The target is the addiction module toxin RelE from Lactobacillaceae: MKVIEFDFYDWDEFEDYLGSLPDKDAAKLLAVINNIEEQGLAIAERQKWTKKLEPNLYEIRSKLASNIQRAIYFHWENNRYVITQGFTKKTQKTPKREIKKGLRRRDIYERRHHHE

The starting binder is a nanobody, numbered sequentially along its chain: EVQLVESGGGLVQPGGSLTLSCAASGSKFVPSSMAWYRQAPGKKRELVAGIFKLGLTGYMDSVKGRFTISRDNAKNSVYLQMNSLRAEDTAVYYCAARTRDADELKEYWGQGTLVTVSS

This is the structural model for those sequences.
């Protein structure tokens, strides 16, 4: 049973990203996302599956050996969250360009889906 | 080679329901994702709903709350339950599956099934 739900800003783009990964890395990232949906964000934060980047911008964290995958997300409304993109990094620091991309997509999404 | 077979399309009144089915055959693996796309005359093909192997879903805004995608990994099948149908849902619906083969994501499409919503 899902405690929260992730939507995707661009489903096709995220599929392409997963396709660019080794099978086990892609499976691990999807498993982490699924665990967050089932167990909720309080548990995800304690397990270090998520990290806050900026106000209402977060990253999902997945690692298999030396390969580090991230997915940026934000809160939309109620139990609904939106993944803006995935990326792979080789350093400890989330690239500023990925944070900027996430912020831009959040702004576009919120404008597109404003309640009124 | 993977072959996709859609079924369940037809003519239905506004407010009605249909269930689309799609089976993927010829594959030794469960596809990494399956999805439904649709194309109305004169319009671009658009994603309706998608589902990853582990059950993560995505929906276009106009169908969220009305349509439900599900999959049966044992049968390599995907289903689209369509409720509260509207005239603007009229389109040819295509099943798509993506699999991973070595370092390449391969994409397969069905022939399409027509859904007509008409009063």
């Amino acid at each position: 049973m899902k405690v929260i739900e992730f939507d995707f800003y661009d489903w096709d783009e995220f599929e392409d990203y997963l396709g660019s990964l080794p099978d086990k890395d892609a499976a691990k990232l999807l498993a982490v996302i699924n665990n967050i949906e089932e167990q909720g964000l309080a548990i995800a934060e304690r397990q270090k599956w998520t990290k806050k980047l900026e106000p209402n911008l977060y990253e999902i964290r997945s690692k298999l050996a030396s390969n580090i995958q991230r997915a940026i997300y934000f809160h939309w409304e109620n139990n609904r969250y939106v993944i803006t993109q995935g990326f792979t990094k080789k350093t400890q620091k989330t690239p500023k360009r990925e944070i900027k991309k996430g912020l831009r997509r959040r702004d576009i999404y919120e404008r597109r889906h404003h309640h009124e | 080679e993977v072959q996709l077979v859609e079924s369940g399309g037809g003519l239905v009144q506004p407010g009605g329901s249909l269930t689309l089915s799609c089976a993927a055959s010829g594959s030794k693996f469960v596809p990494s994702s399956m999805a439904w796309y649709r194309q109305a005359p004169g319009k671009k093909r658009e994603l309706v709903a998608g589902i990853f192997k582990l059950g993560l879903t995505g929906y276009m805004d106009s169908v969220k709350g009305r349509f439900t995608i599900s999959r049966d990994n044992a049968k390599n099948s995907v289903y689209l339950q369509m409720n509260s149908l509207r005239a603007e849902d009229t389109a040819v619906y295509y099943c798509a599956a993506r699999t991973r083969d070595a370092d390449e994501l391969k994409e397969y499409w069905g022939q399409g099934t027509l859904v007509t919503v008409s009063s």

All structures and binding outcomes here are computed by a structure prediction model, and none is measured experimentally.

What does F52A/L56I do in the binder's CDR2, where Phe52 nestles among the target's Phe8, Trp11, Phe14, Glu15, Leu18 and Leu30, and Leu56 meets Phe8, Ile33 and Glu37?

It is predicted to weaken binding greatly. Ala52 only grazes Trp11, while Ile56 rests against Phe8 and Leu30. Removing a ring from a largely hydrophobic patch is the likely cost, though the two substitutions are not separated.

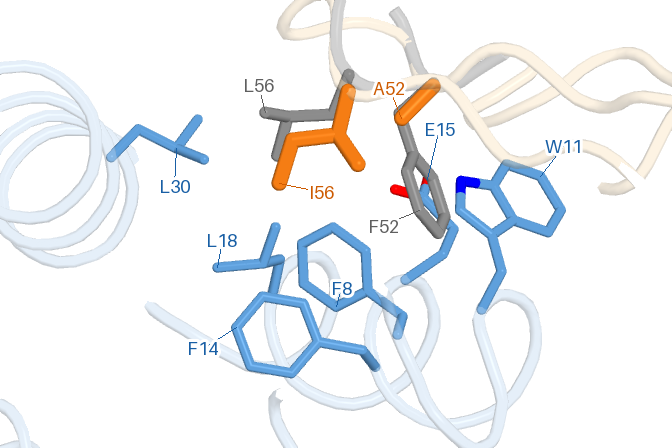
F52A/L56I, with the old binder overlaid on the new pose, old side chains in gray, new ones in orange, and target residues including Phe8, Trp11 and Leu30 in blue. In every panel, a dashed line is a polar contact in that particular model; a bond that most other predictions lack is treated as absent in the text.

How does F52L/L54F fare, exchanging that ring with the binder's Leu54, which touches the target's Leu30 and Ala31?

This variant ranks far worse than the start. Leu52 keeps Trp11, Leu18 and Leu30 but misses Phe8, Phe14 and Glu15, and Phe54 lies against Ala27 and Leu30. Leucine may be too small to replace the broad ring at 52.

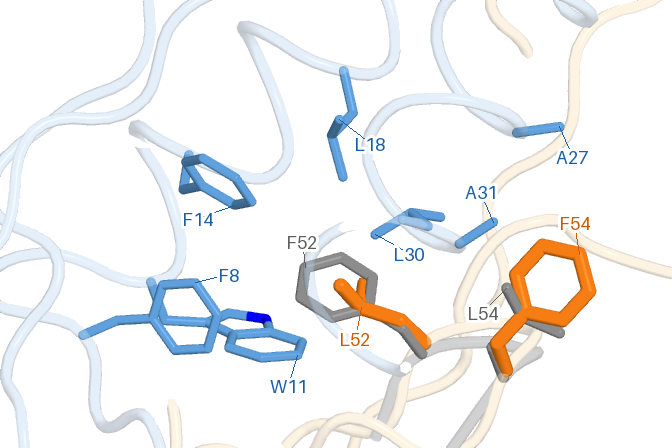
F52L/L54F beside the target's Phe8, Trp11, Phe14, Leu18, Ala27, Leu30 and Ala31.

The binder's Ile51 brushes the target's Trp11, and Arg98 in CDR3 forms salt bridges with Glu15 and Asp16. What follows from I51F/R98H?

The result is a large predicted loss. The binder cannot be placed reliably, so no new contacts can be read. Histidine, shorter and mostly uncharged, would probably serve those acids poorly, but the added bulk at 51 could also matter.

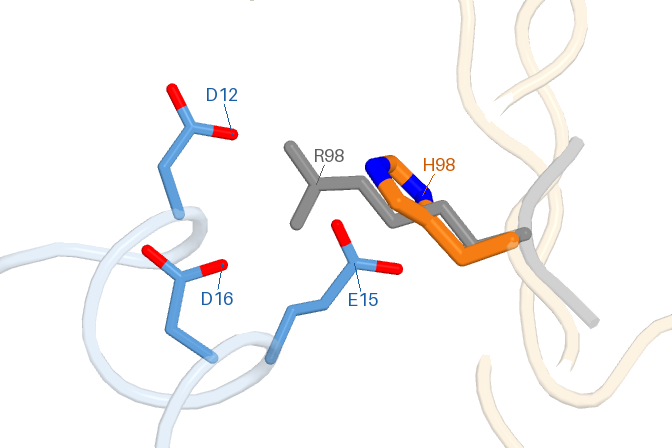
R98H, overlaid on the earlier pose, near the target's Asp12, Glu15 and Asp16.

What about G55W/L56I, given that the binder's Gly55 skims the target's Lys2 and Leu56 contacts Phe8, Ile33 and Glu37?

Predicted affinity is much lower. Trp55 reaches Leu30 and Ile56 touches Phe8, Trp11 and Leu30, but the binder shifts and its Phe52 leaves Phe8 and Phe14. The bulkier loop seems to gain contacts at the expense of its original fit.

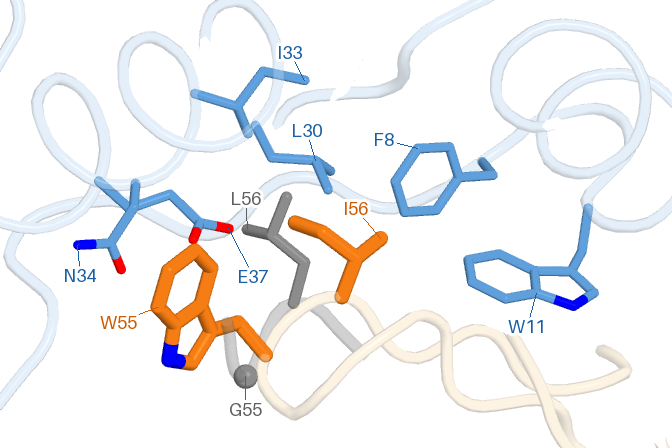
G55W/L56I with the target's Phe8, Trp11, Leu30, Ile33, Asn34 and Glu37.

In CDR2, Lys53 has no stable partner, while Leu54 touches the target's Leu30 and Ala31. How does K53L/L54F compare with the start?

It ranks better and becomes the best design so far. Leu53 and the unchanged Leu56 both now reach Leu30, and Phe54 covers Leu30, Ala31 and Asn34. Fuller burial of this helix face plausibly helps, although neither substitution can be credited alone.

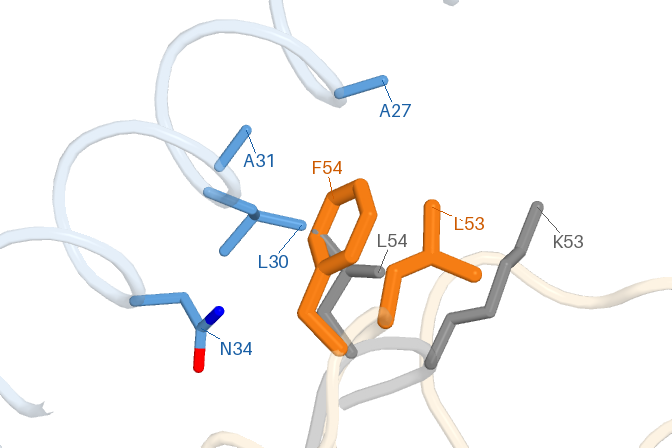
K53L/L54F beside the target's Ala27, Leu30, Ala31 and Asn34.

With K53L/L54F carried forward, what happens when F52A alone removes the ring lying among the target's Phe8, Trp11, Phe14, Glu15, Leu18 and Leu30?

The substitution is predicted to be deleterious. Ala52 retains only Trp11, and the binder's Ser33 no longer sits snugly against Glu15. This isolates the value of Phe52, which probably fills space that a methyl group leaves empty.

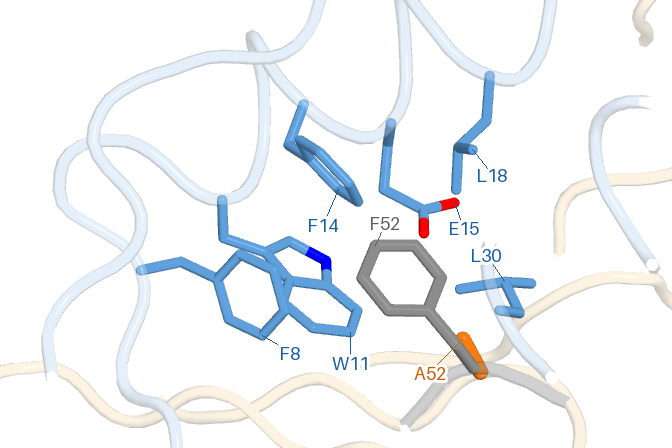
F52A amid the target's Phe8, Trp11, Phe14, Glu15, Leu18 and Leu30.

Gly58 in CDR2 makes glancing contact with the target's Trp11, and Ala102 in CDR3 has no lasting contact. What is the effect of G58K/A102D?

The pair is predicted to strengthen binding, and both substitutions are kept. Lys58 lies along Phe8 and Trp11, hydrogen-bonds to the Phe8 backbone, and takes over a salt bridge to Asp7 from the binder's Lys64. Asp102 finds no partner, so the lysine, with its nonpolar stem and charged tip, is the likelier contributor, though it is not tested alone.

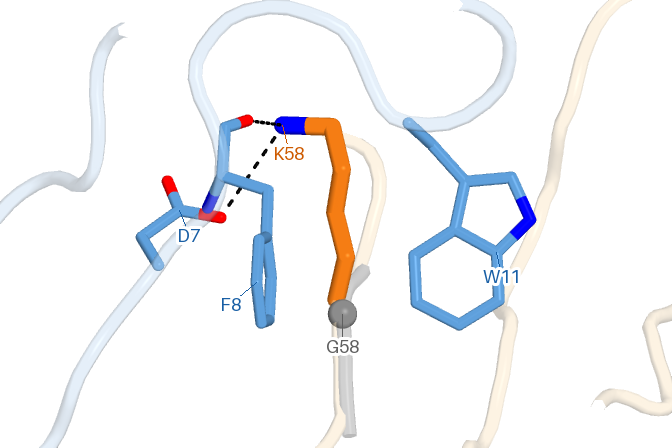
G58K with the target's Asp7, Phe8 and Trp11.

The binder's Gly55 now makes a backbone hydrogen bond to the target's Lys2, and Leu56 touches Phe8, Leu30, Ile33, Asn34 and Glu37. Where does G55N/L56V rank?

It ranks about level with the best design so far and is not adopted. Asn55 preserves the backbone bond, Val56 gives up only Glu37, and the binder's Thr57 gains a hydrogen bond to Lys2. These small changes may offset one another.

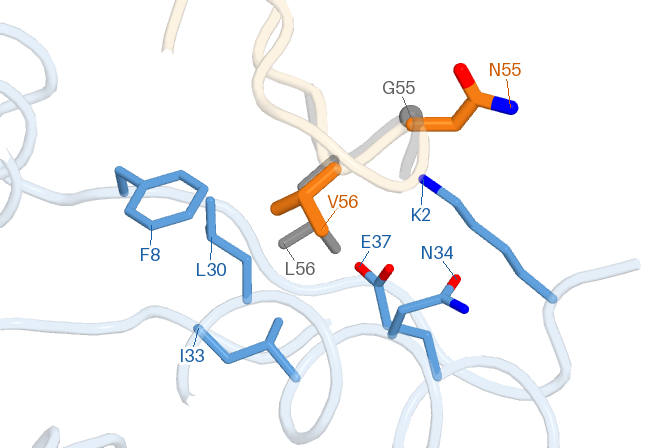
G55N/L56V near the target's Lys2, Phe8, Leu30, Ile33, Asn34 and Glu37.

What comes of E107K, a charge reversal at a CDR3 position with no persistent target contact?

Predicted affinity is higher, making this the best design so far. Lys107 forms salt bridges with the target's Asp12 and Glu15. A positive side chain probably turns repulsion from this acidic helix into attraction.

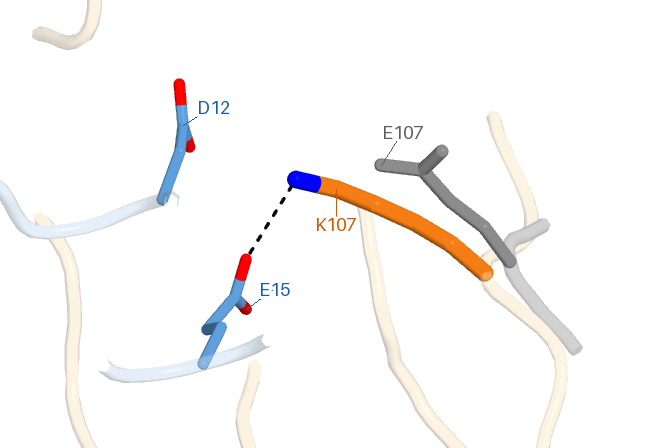
E107K beside the target's Asp12 and Glu15.

The binder's Arg98 leans on the target's Glu15 and pairs with the charges of Glu15 and Asp16. How does R98K fare?

It is predicted to be neutral, and Arg98 stays. Lys98 still touches Glu15 but forms a salt bridge only with Asp16. A long, positive side chain appears sufficient here.

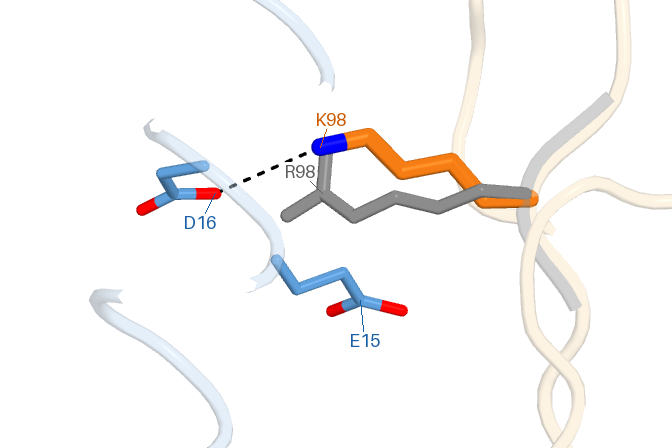
R98K beside the target's Glu15 and Asp16.

Ser33 in CDR1 hydrogen-bonds to the target's Glu15, and Gly50 in CDR2 just reaches Trp11. What does S33K/G50Y do?

The variant ranks far worse, and its modelled placement is too uncertain to explain why. One possibility is that large side chains do not fit at these small positions close to the target helix.

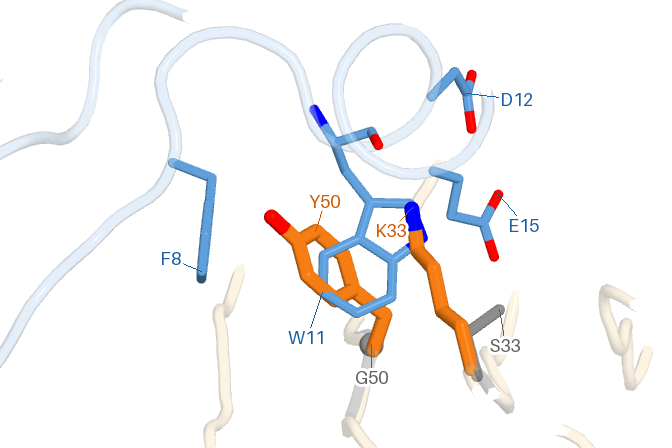
S33K/G50Y, overlaid on the earlier pose, with the target's Phe8, Trp11, Asp12 and Glu15.

How does F52A/K58G compare, replacing both the ring in the patch around the target's Trp11 and the lysine that engages Asp7, Phe8 and Trp11?

It brings a large predicted loss. Ala52 touches only Trp11 and Gly58 scarcely does, although the binder's Lys64 regains Asp7. The drop exceeds the earlier one for F52A alone, suggesting that Lys58 matters when the ring is absent, though the parent designs differ.

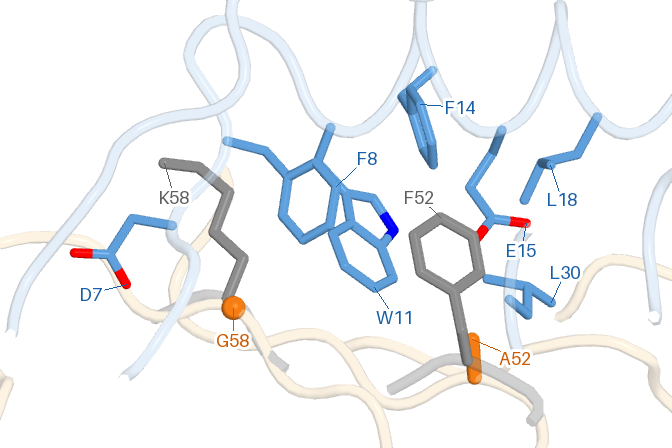
F52A/K58G with target residues including Asp7, Phe8, Trp11 and Phe14.

The binder's Leu56 spans the target's Phe8 and the helix face from Leu30 to Glu37, while Lys58 bonds to Asp7 and the Phe8 backbone. What follows from L56Y/K58R?

These substitutions are predicted to weaken binding sharply. Tyr56 hydrogen-bonds to Glu37, and Arg58 keeps the Asp7 salt bridge but lacks the backbone bond. Meanwhile the binder's Phe52 loses Phe8, and Phe54 loses Leu30 and Ala31, so the larger residues may be prying their neighbours away.

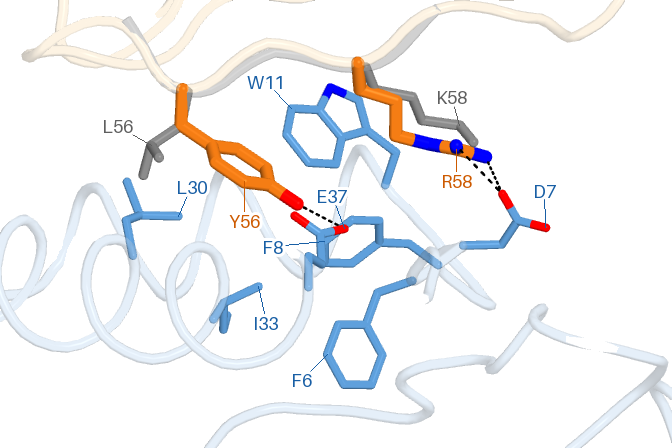
L56Y/K58R, with the old binder overlaid on the new pose, near target residues including Asp7, Phe8, Leu30 and Glu37.

What happens with S33Y/F54R, where the binder's Ser33 bonds to the target's Glu15 and Phe54 covers Leu30, Ala31 and Asn34?

Predicted affinity is far lower. Tyr33 lies against Trp11 and Glu15 without the hydrogen bond, and Arg54 finds no stable partner. The binder moves, drawing Phe52 off Phe8 and Phe14. Crowding at 33 and lost hydrophobic cover at 54 could each contribute.

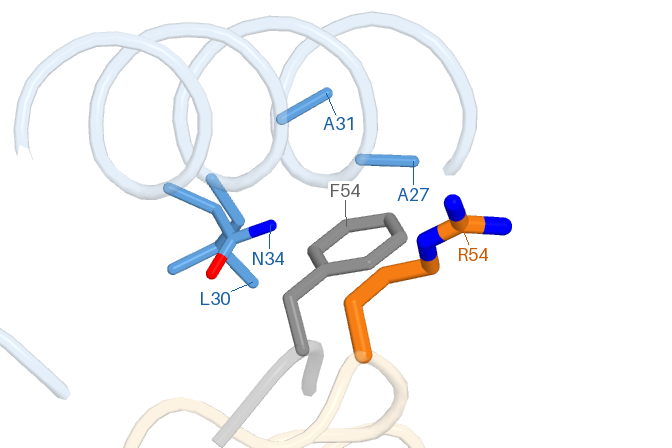
F54R with the target's Ala27, Leu30, Ala31 and Asn34.

In the best design so far, Gly55 lightly brushes the target's Lys2. What is the effect of G55S?

It is predicted to be strongly deleterious. Ser55 grazes Asn34, while the binder's Phe52 loses Phe8 and Phe14 and Ser33 loosens against Glu15. Glycine may permit a backbone turn that helps seat CDR2.

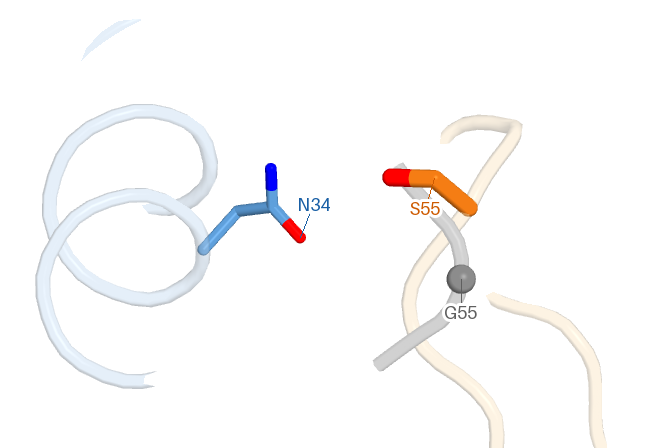
G55S near the target's Asn34.

And how does G55N alone fare, at the same glycine beside the target's Lys2?

It ranks far worse. Asn55 holds no contact, the binder shifts, and its Phe52 again loses Phe8 and Phe14. Its Lys58 pairs with Glu37 but also approaches the like-charged Lys2. Since G55N/L56V is predicted to be neutral in an earlier design, tolerance of a side chain at 55 may depend on context, perhaps on a smaller neighbour at 56.

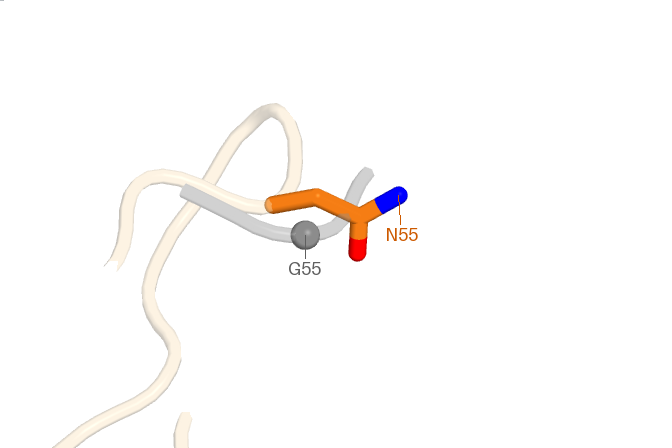
G55N, with the old binder overlaid on the new pose and no target residue near enough to draw.

What does L56I/K58G do, given Leu56's contacts with the target's Phe8, Leu30, Ile33, Asn34 and Glu37, and Lys58's with Asp7, Phe8 and Trp11?

Predicted affinity is about unchanged, and the variant is not kept. Ile56 loses only Glu37, while Gly58 merely skims Phe8 and Trp11. The binder's Lys64 switches from Glu5 to Asp7, which may compensate for the missing lysine. This also suggests that the earlier predicted losses involving L56I owe more to its partner substitutions.

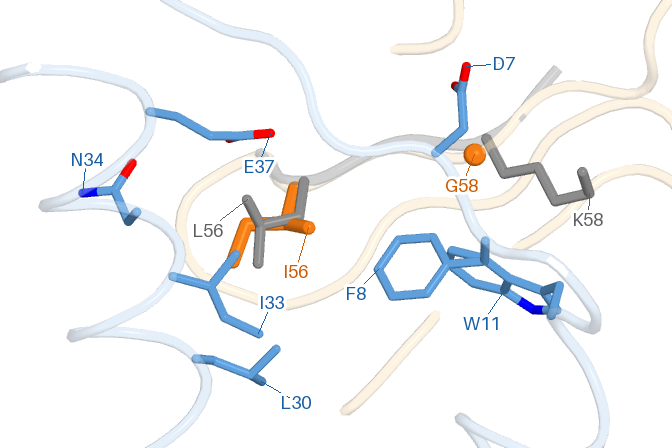
L56I/K58G with target residues including Asp7, Phe8, Trp11, Leu30 and Ile33.

The best design overall carries K53L/L54F/G58K/A102D/E107K, ranks far better than the start, and has a confidently predicted interface: EVQLVESGGGLVQPGGSLTLSCAASGSKFVPSSMAWYRQAPGKKRELVAGIFLFGLTKYMDSVKGRFTISRDNAKNSVYLQMNSLRAEDTAVYYCAARTRDDDELKKYWGQGTLVTVSS

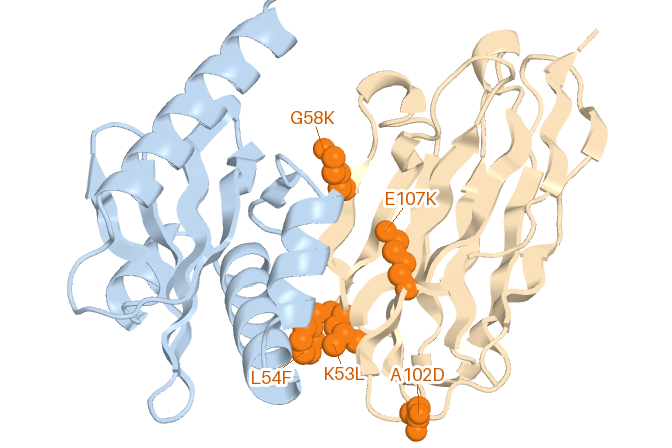
The whole final complex, with the target in pale blue, the binder in pale orange and side chains that differ from the start as orange spheres.

Against this target, the predictions favor a hydrophobic CDR2 flanked by positive charge. Phe52 is central, filling the patch formed by the target's Phe8, Trp11, Phe14, Leu18 and Leu30. The binder's Leu53 and Phe54, favored as a pair, extend the cover around Leu30, and position 56 suits a medium aliphatic residue such as leucine.

For the target's acidic Asp12, Glu15 and Asp16, the predictions favor lysine at binder position 107 and accept arginine or lysine at 98. Lys58 serves the target's Asp7, although Lys64 appears able to stand in. The binder's Tyr37, Leu47 and Arg100 contact Asp12, Trp11 and Asp23 respectively, but their importance is untested.

The predictions argue against shrinking Phe52 or replacing Gly55 on its own. Variants with added bulk at 33, 50 or 51, arginine at 54, tyrosine at 56, arginine at 58 or histidine at 98 also rank far worse, though each is seen only alongside another substitution. Above all, new contacts are disfavored when they pull Phe52 away from the target's Phe8 and Phe14.